# Antibody Fv replacements against a Chryseobacterium DUF4268 domain-containing protein

Target sequence: MSYKFKKISYSAPNIEPLWQYGVEVSDKTISALEHIESWSWTSEEVQNMLDEINSITNKDFEYSVEVGHLLIVADKEETHLFNLLNREQKKADIIWSTEKFVQFLKDFKDFLQKNGR

Starting Fv: VH: EVQLQESGPSLVKPSQTLSLTCSVTGDSRSIRYWSWIRKFPGNKLEYMGYIKNDGETYYHPSLKSRISITRDTSKNQYYLQLNSVTTEDTATYYCASTDEGVWGAGTTVTVSS VL: DIVLTQSPATLSVTPGDSVSLSCRASQSVYYNLHWYQQKSHESPRLLIKYADFLASGIPSRFSGSGSGTDFTLSINSVETEDFGMYFCQQSYSYPLTFGGGTKLEIK

Predicted structure:
Amino acid sequence: MSYKFKKISYSAPNIEPLWQYGVEVSDKTISALEHIESWSWTSEEVQNMLDEINSITNKDFEYSVEVGHLLIVADKEETHLFNLLNREQKKADIIWSTEKFVQFLKDFKDFLQKNGR
Amino acid sequence: EVQLQESGPSLVKPSQTLSLTCSVTGDSRSIRYWSWIRKFPGNKLEYMGYIKNDGETYYHPSLKSRISITRDTSKNQYYLQLNSVTTEDTATYYCASTDEGVWGAGTTVTVSS
Amino acid sequence: DIVLTQSPATLSVTPGDSVSLSCRASQSVYYNLHWYQQKSHESPRLLIKYADFLASGIPSRFSGSGSGTDFTLSINSVETEDFGMYFCQQSYSYPLTFGGGTKLEIK
Repeated sequence: MSYKFKKISYSAPNIEPLWQYGVEVSDKTISALEHIESWSWTSEEVQNMLDEINSITNKDFEYSVEVGHLLIVADKEETHLFNLLNREQKKADIIWSTEKFVQFLKDFKDFLQKNGR
Repeated sequence: EVQLQESGPSLVKPSQTLSLTCSVTGDSRSIRYWSWIRKFPGNKLEYMGYIKNDGETYYHPSLKSRISITRDTSKNQYYLQLNSVTTEDTATYYCASTDEGVWGAGTTVTVSS
Repeated sequence: DIVLTQSPATLSVTPGDSVSLSCRASQSVYYNLHWYQQKSHESPRLLIKYADFLASGIPSRFSGSGSGTDFTLSINSVETEDFGMYFCQQSYSYPLTFGGGTKLEIK
């Protein structure tokens, strides 16, 4: 596996941990995936993304978190991921088939659900 | 396609609460940030804040004591309340999905006695 | 707050001219800079997102470039429908902030 989902806790005495949910990569070529940050990620939000991708027609699917560091642009066949902090102009950091990206989202959704999200 | 439309009063008296509604039509599934923005006389734009689908809010620090952004998912609407207005709150108010880059046409609110 | 400074404030041109509009940020916003067009009595219309991506349905005569603190919107061969206000917006940090605008008007 070139990536793993991860759960990071932030806590203080007598305060319940604040959790972030994301991705740790072992393959440097997909390091942009680590910008999948847990700004209120829920399995419902991931399902909405899956539904939008499934309904792609003539307009590309686009996704970014406001003030985030990742832009995702997909058509029916290819999904391009852009590292907004360190990219060449209009050059994607990751190019996957959209089928592969859909499987990644399904796996992320399962991970969130297993963690009560 | 998604469309946003502001509605509410065009005139509000000082010290009253300004209440605006944003009505959302079309496919809103891609919208995650339900924002309010205002444009002052002189064309200065100010980001006021947002509400997210899970109810999380952000408010501009200068407004935090007087602003409330809420939504009603059953009506596909979200709302701005700005308490204790003064003439300095006179502006054109926009609802927007800044992550989608979609804005309403704006509604002008004058605060005057 | 991140300040966005646009120049020039007004740009007078003849249809067919090519123009460039400037937006400068008070600190690096990397690629999190967007461009809007707003005509009188209309909603702002997104033109360019993330410095150089053309928004859906926007004509190819519009283009964006830059990163960090210096950004440019270019219009190749201005058409009569292009006259109006143009403003930049950053989404690197909250609060989101906007430029003061450039008015593109007919000479």

The site had an acidic side, with target E45 and E52 on a helix, E62 on a strand and E66 in a loop. Beside it lay a hydrophobic patch of L71, F82, L84 and L85, bordered by R87, Q89 and K90.

Binder residues are marked VH or VL and numbered sequentially along each chain; unmarked residues are the target's. Every gain, loss and tie described here, like every structure, was computed rather than measured. The parent sequence means the best design up to that point.

## CDR-H3 and the hydrophobic patch

The first design combined VH D99→E with VL Y31→G. The aspartate's backbone had hydrogen-bonded to E66, while the tyrosine lay against L84 and R87. Predicted binding was weaker. Glycine only grazed L84 and Q89, and the glutamate sat near E66, so lost packing and charge repulsion may both have contributed.

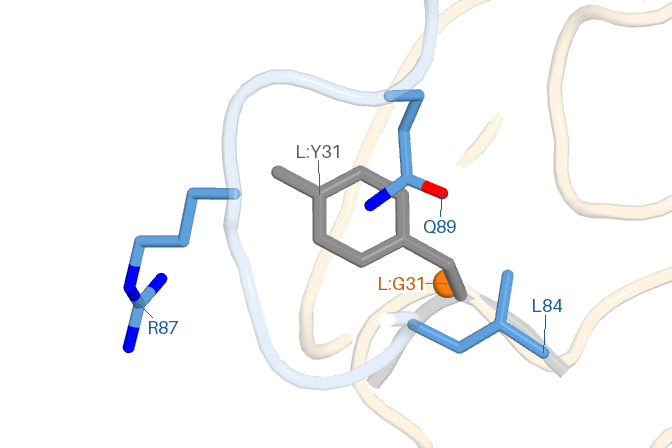
VL Y31→G near L84, R87 and Q89, with the old side chain gray, the new one orange and target residues blue. The close-ups each come from a single predicted structure, whose polar contacts are dashed; the description keeps to bonds found in a majority of the models.

VH D99→E was then paired with VL F53→P, replacing a ring that rested on L71 and F82. Predicted affinity fell sharply, and the complex could not be modelled reliably. Proline may have distorted CDR-L2, though its effect was not isolated.

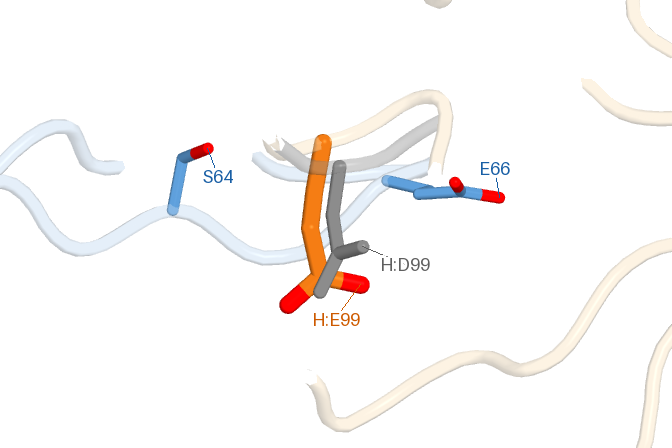
VH D99→E with target S64 and E66.

VL F53→M changed the same ring, alongside VH T98→K at a threonine hydrogen-bonded to E66. This design was predicted to bind more tightly and became the parent sequence. The lysine formed a salt bridge with E66, methionine kept the contacts with L71 and F82, and a shift in pose let VH R32 pair with E52. Better charge matching with preserved hydrophobic packing was a plausible explanation.

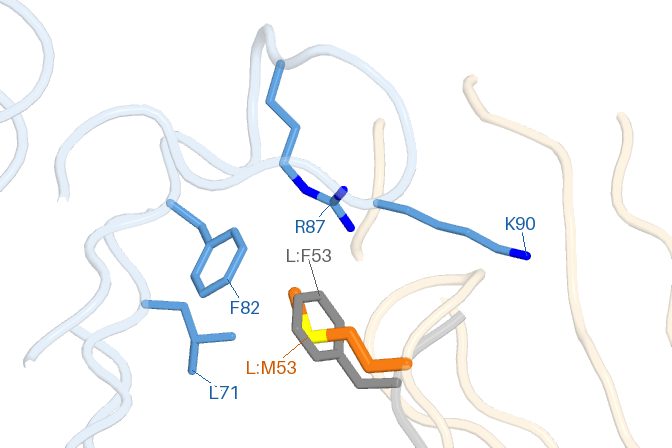
VL F53→M among target L71, F82, R87 and K90.

## The acidic helix and CDR-L3

Next came VH N53→R and VL S91→Q, at positions that by then had no consistent target contact. Predicted affinity rose, and both were carried forward. The arginine formed salt bridges with E45 and E52, while the glutamine found no partner. Positive charge facing the acidic helix seemed the likelier contributor, but neither replacement was tested alone.

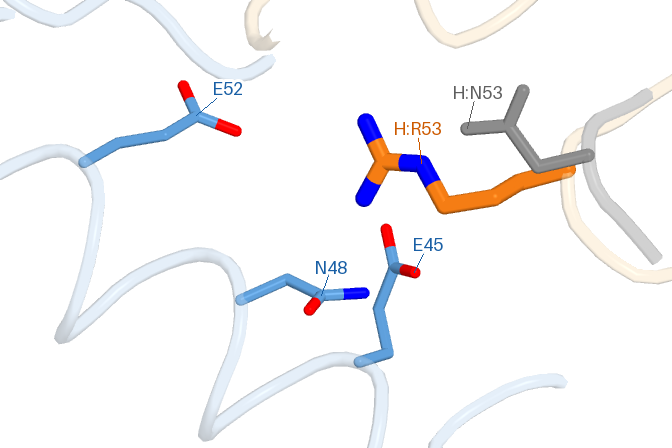
VH N53→R with target E45, N48 and E52.

VH R29→T and VL Y92→N replaced an arginine hydrogen-bonded to S55 and a tyrosine lying against H69. The pair was computed to be strongly unfavorable. In a shifted pose, threonine had no lasting contact and asparagine merely brushed V67. Both were probably too short to reach the former partners.

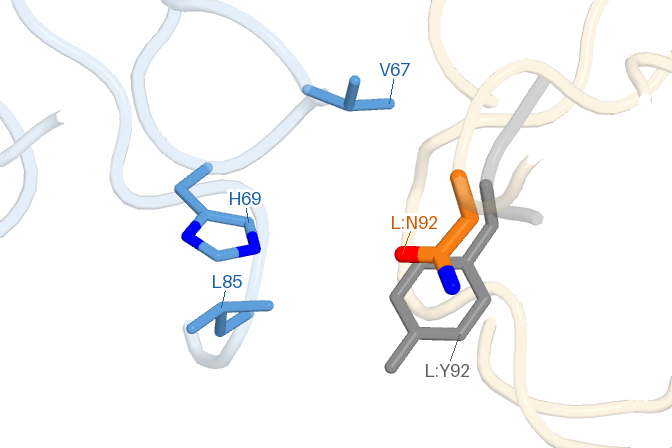
VL Y92→N with target V67, H69 and L85.

## CDR-H3 and the target's loops

VH G101→S added a side chain where glycine had made no regular contact. The design was far inferior by the score. Serine did not engage the target either, but VH K98 lost its salt bridge to E66 and VH D99 came close to the like-charged E62. Glycine may have permitted a CDR-H3 shape that positioned its neighbors.

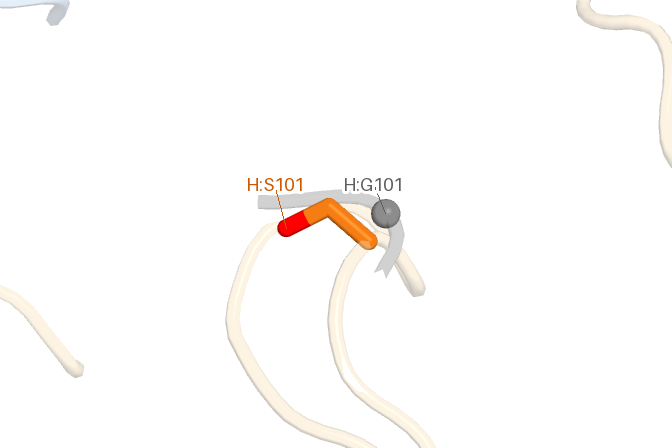
VH G101→S, with no target residue near enough to draw.

VL Y31→H came with VL D52→S. The tyrosine had contacted L84, R87 and Q89, and the aspartate had paired with R87 and hydrogen-bonded to the K90 backbone. Predicted binding was much weaker. No trustworthy pose emerged, so a loss of anchoring on this loop could only be inferred from the old contacts.

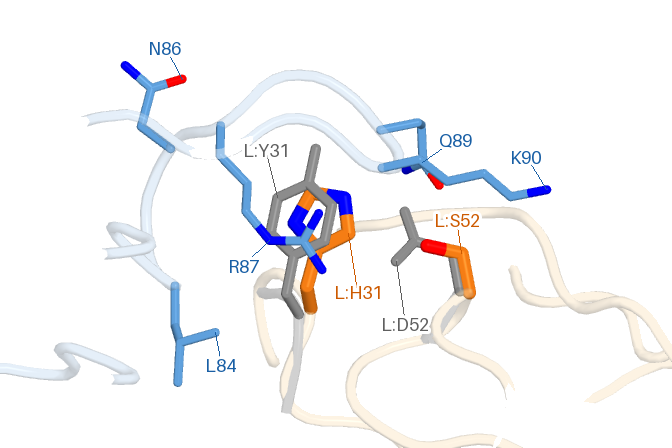
VL Y31→H and VL D52→S, overlaid on the parent's pose, near target L84, R87, Q89 and K90.

VH E100→R reversed a charge that had paired with K59, while VL Q91→S restored the original residue at a position without a stable partner. Predicted affinity was essentially unchanged, and the parent sequence was retained. Arginine sat near the positive K59 and serine remained unengaged, suggesting that the salt bridge had been worth little.

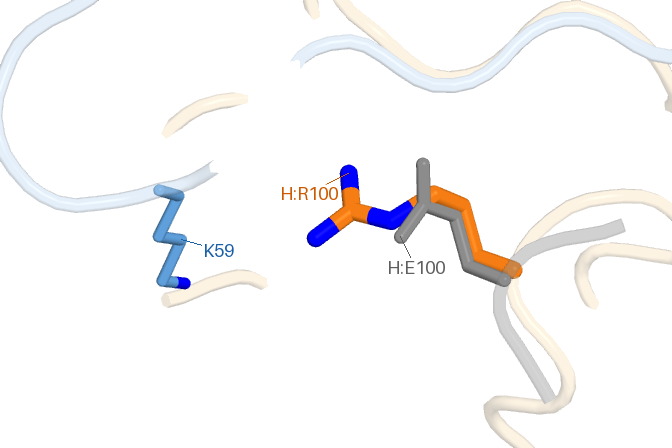
VH E100→R beside target K59.

VH Y33→L was combined with VH D99→E. The tyrosine had leaned on E66 and hydrogen-bonded to it, whereas the aspartate now only skimmed E62. The design was predicted to bind more weakly. Neither new residue held a target contact, and the loss of the ring and hydroxyl at E66 was one possible cause.

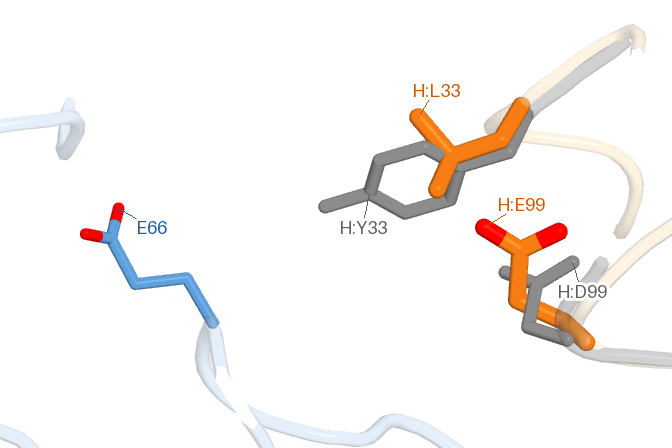
VH Y33→L and VH D99→E with target E66.

## CDR-L1, CDR-H1 and the VL aromatics

VL Y30→K and VL Y92→H exchanged tyrosines that had covered L85 and H69, respectively. Predicted affinity fell steeply. Lysine made only glancing contact with L84 and L85, as did histidine with V67 and L85, and VH Y33 and VH K98 both let go of E66. Poorer packing by VL may have unsettled VH as well.

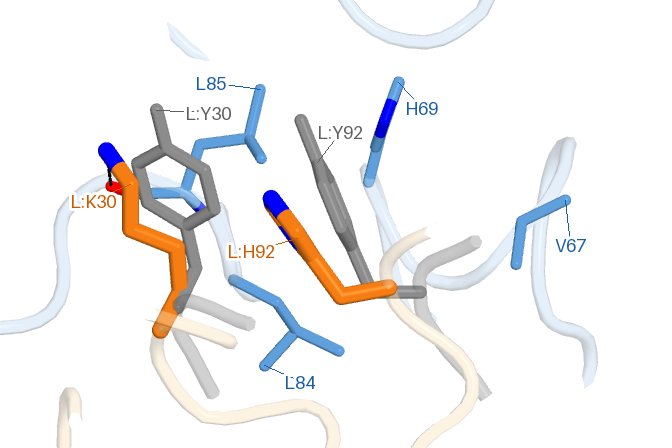
VL Y30→K and VL Y92→H with target V67, H69, L84 and L85.

VL N32→T altered an asparagine that no longer had a regular partner. The computed effect was neutral, and the replacement was not kept. Threonine just reached L84, apparently too lightly to matter.

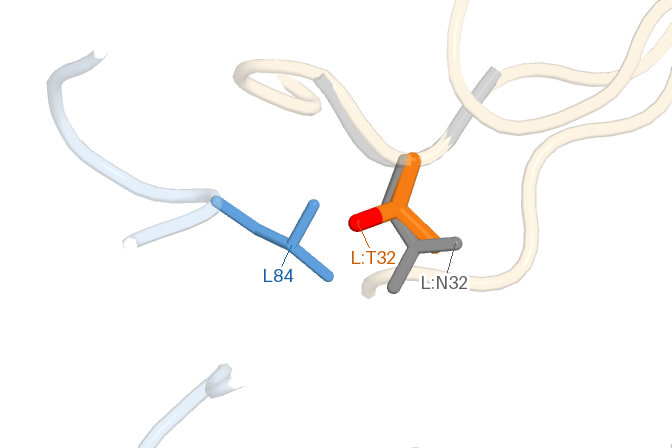
VL N32→T beside target L84.

VH R32→N replaced an arginine that paired with E52, hydrogen-bonded to the E62 backbone and lay against Y63. This was computed to be highly unfavorable. Asparagine offered only a hydrogen bond to E45, presumably lacking the length and charge to engage helix and strand together.

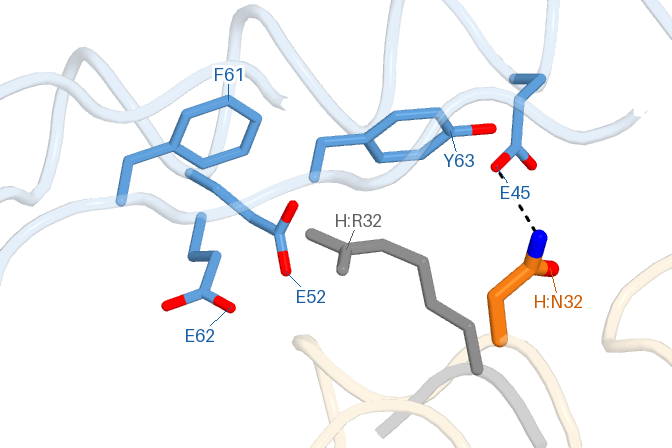
VH R32→N with target E45, E52, E62 and Y63.

VL Y50→N was tried with VL Y92→F. The former tyrosine had nestled against L71 and L84, the latter against H69. Predicted binding was far weaker. The Fv adopted a different pose, with asparagine bonded to the E66 backbone and phenylalanine on L71, L84 and R87. That rearrangement suggested that the leucine patch favored an aromatic partner over a small amide.

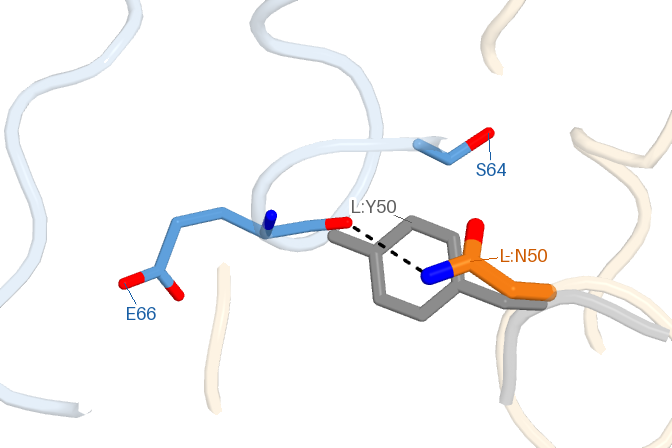
VL Y50→N near target S64 and E66, with the old binder overlaid on the new pose.

## Around K59, E62 and E66

VH K98→L and VH E100→R changed the salt-bridge partners of E66 and K59, respectively. The design was inferior by the score. Leucine rested against E66 but could not balance its charge, a likely cost, and arginine hardly reached E62.

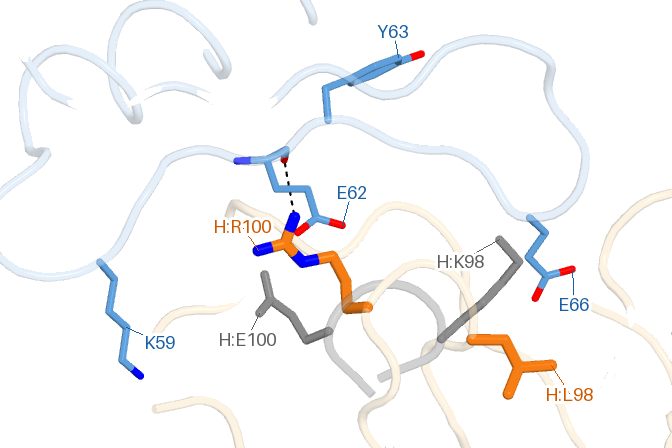
VH K98→L and VH E100→R with target K59, E62, Y63 and E66.

On its own, VH E100→Q neutralized the partner of K59. Predicted binding stayed about level, leaving the parent sequence in place. Glutamine kept no stable contact, again suggesting a dispensable salt bridge.

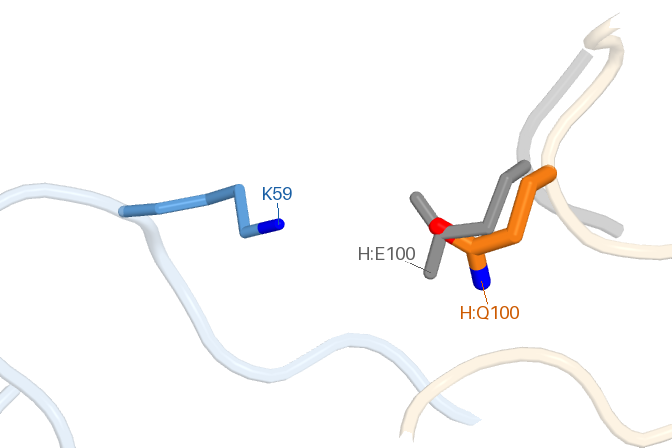
VH E100→Q beside target K59.

VH K98→L was also tested alone, removing the charge paired with E66. It was predicted to bind much more weakly. Leucine had no persistent contact, and VH Y33 also lost E66, consistent with lysine organizing this region. The contacts did not clearly explain why the penalty was smaller alongside VH E100→R.

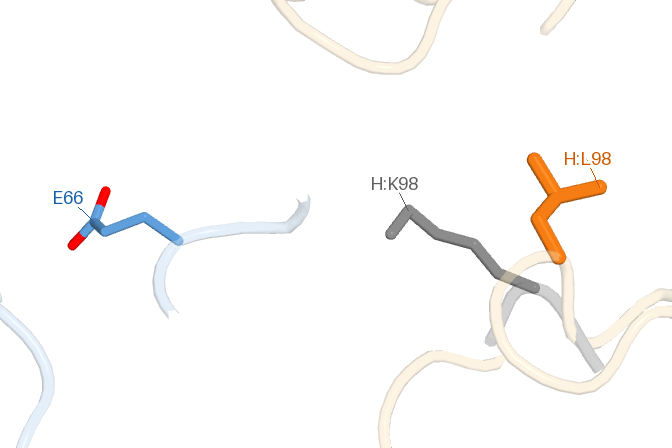
VH K98→L beside target E66.

VL Y30→R and VL Y94→D replaced one tyrosine on L85 and another that touched and hydrogen-bonded to E66. A large fall in predicted affinity followed. Arginine still lay on L85, but aspartate was disengaged, and VL Y31 lost L84. Repulsion between the new acid and E66 was plausible, though either replacement could have contributed.

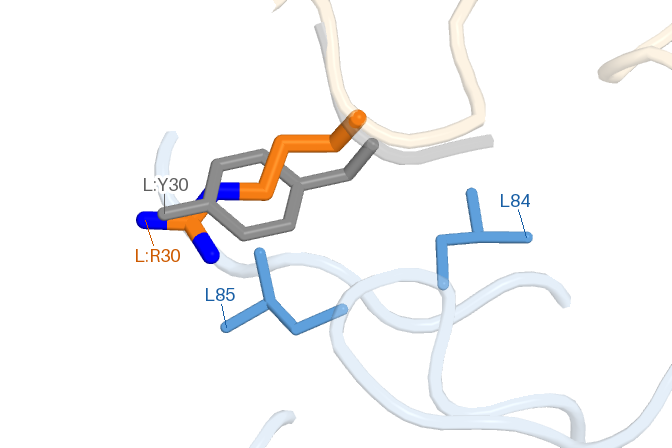
VL Y30→R with target L84 and L85.

VH D99→N put an amide in place of the acid that lightly touched E62. Predicted binding was stronger, and the replacement was kept. Asparagine made no consistent contact, so the gain probably came from removing negative charge near E62 and E66. Glutamate here, which retained the charge, had appeared only in inferior designs, though never alone.

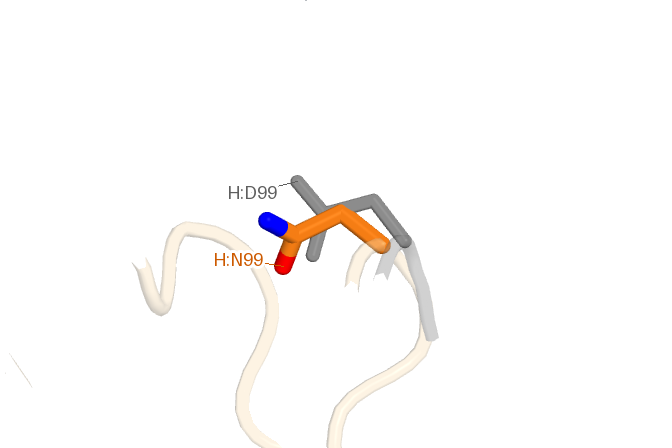
VH D99→N, with no target residue within drawing range.

## The whole interface

The best design carried VH N53→R, VH T98→K, VH D99→N, VL F53→M and VL S91→Q. It was predicted to bind far more tightly than the starting Fv, with a confidently modelled interface.

Its sequence: VH: EVQLQESGPSLVKPSQTLSLTCSVTGDSRSIRYWSWIRKFPGNKLEYMGYIKRDGETYYHPSLKSRISITRDTSKNQYYLQLNSVTTEDTATYYCASKNEGVWGAGTTVTVSS VL: DIVLTQSPATLSVTPGDSVSLSCRASQSVYYNLHWYQQKSHESPRLLIKYADMLASGIPSRFSGSGSGTDFTLSINSVETEDFGMYFCQQQYSYPLTFGGGTKLEIK

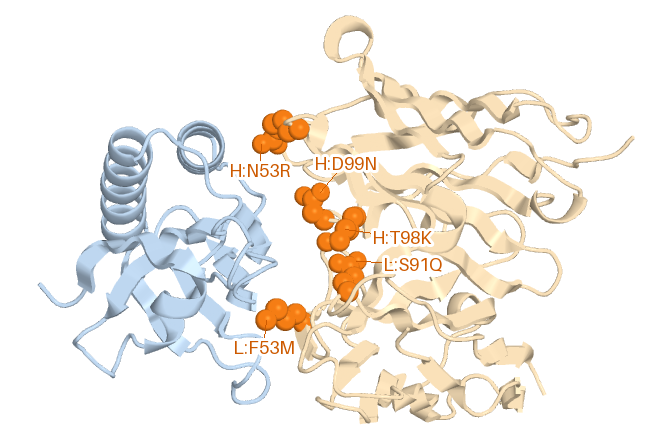
The final complex, with the target pale blue, the binder pale orange and side chains that differ from the start as orange spheres.

On the acidic side, the predictions favored long, positive side chains: VH R32 across E52, E62 and Y63, and VH K98 at E66. They also preferred a neutral amide at VH 99 and glycine at VH 101. Support for VH R53 was less direct, since its salt bridges did not persist in the final model.

On the hydrophobic side, the favored designs kept tyrosines at VL 30, 31, 50 and 92, methionine at VL 53, and VL D52 opposite R87, while VL Y94 bonded to E66 nearby. That evidence came from paired replacements, so individual contributions remained uncertain. VH 100, VL 32 and VL 91 tolerated what was tried. The predictions argued against acids near E62 and E66, shortening and neutralizing the basic anchors, and trading the VL aromatics for glycine, proline or small polar residues.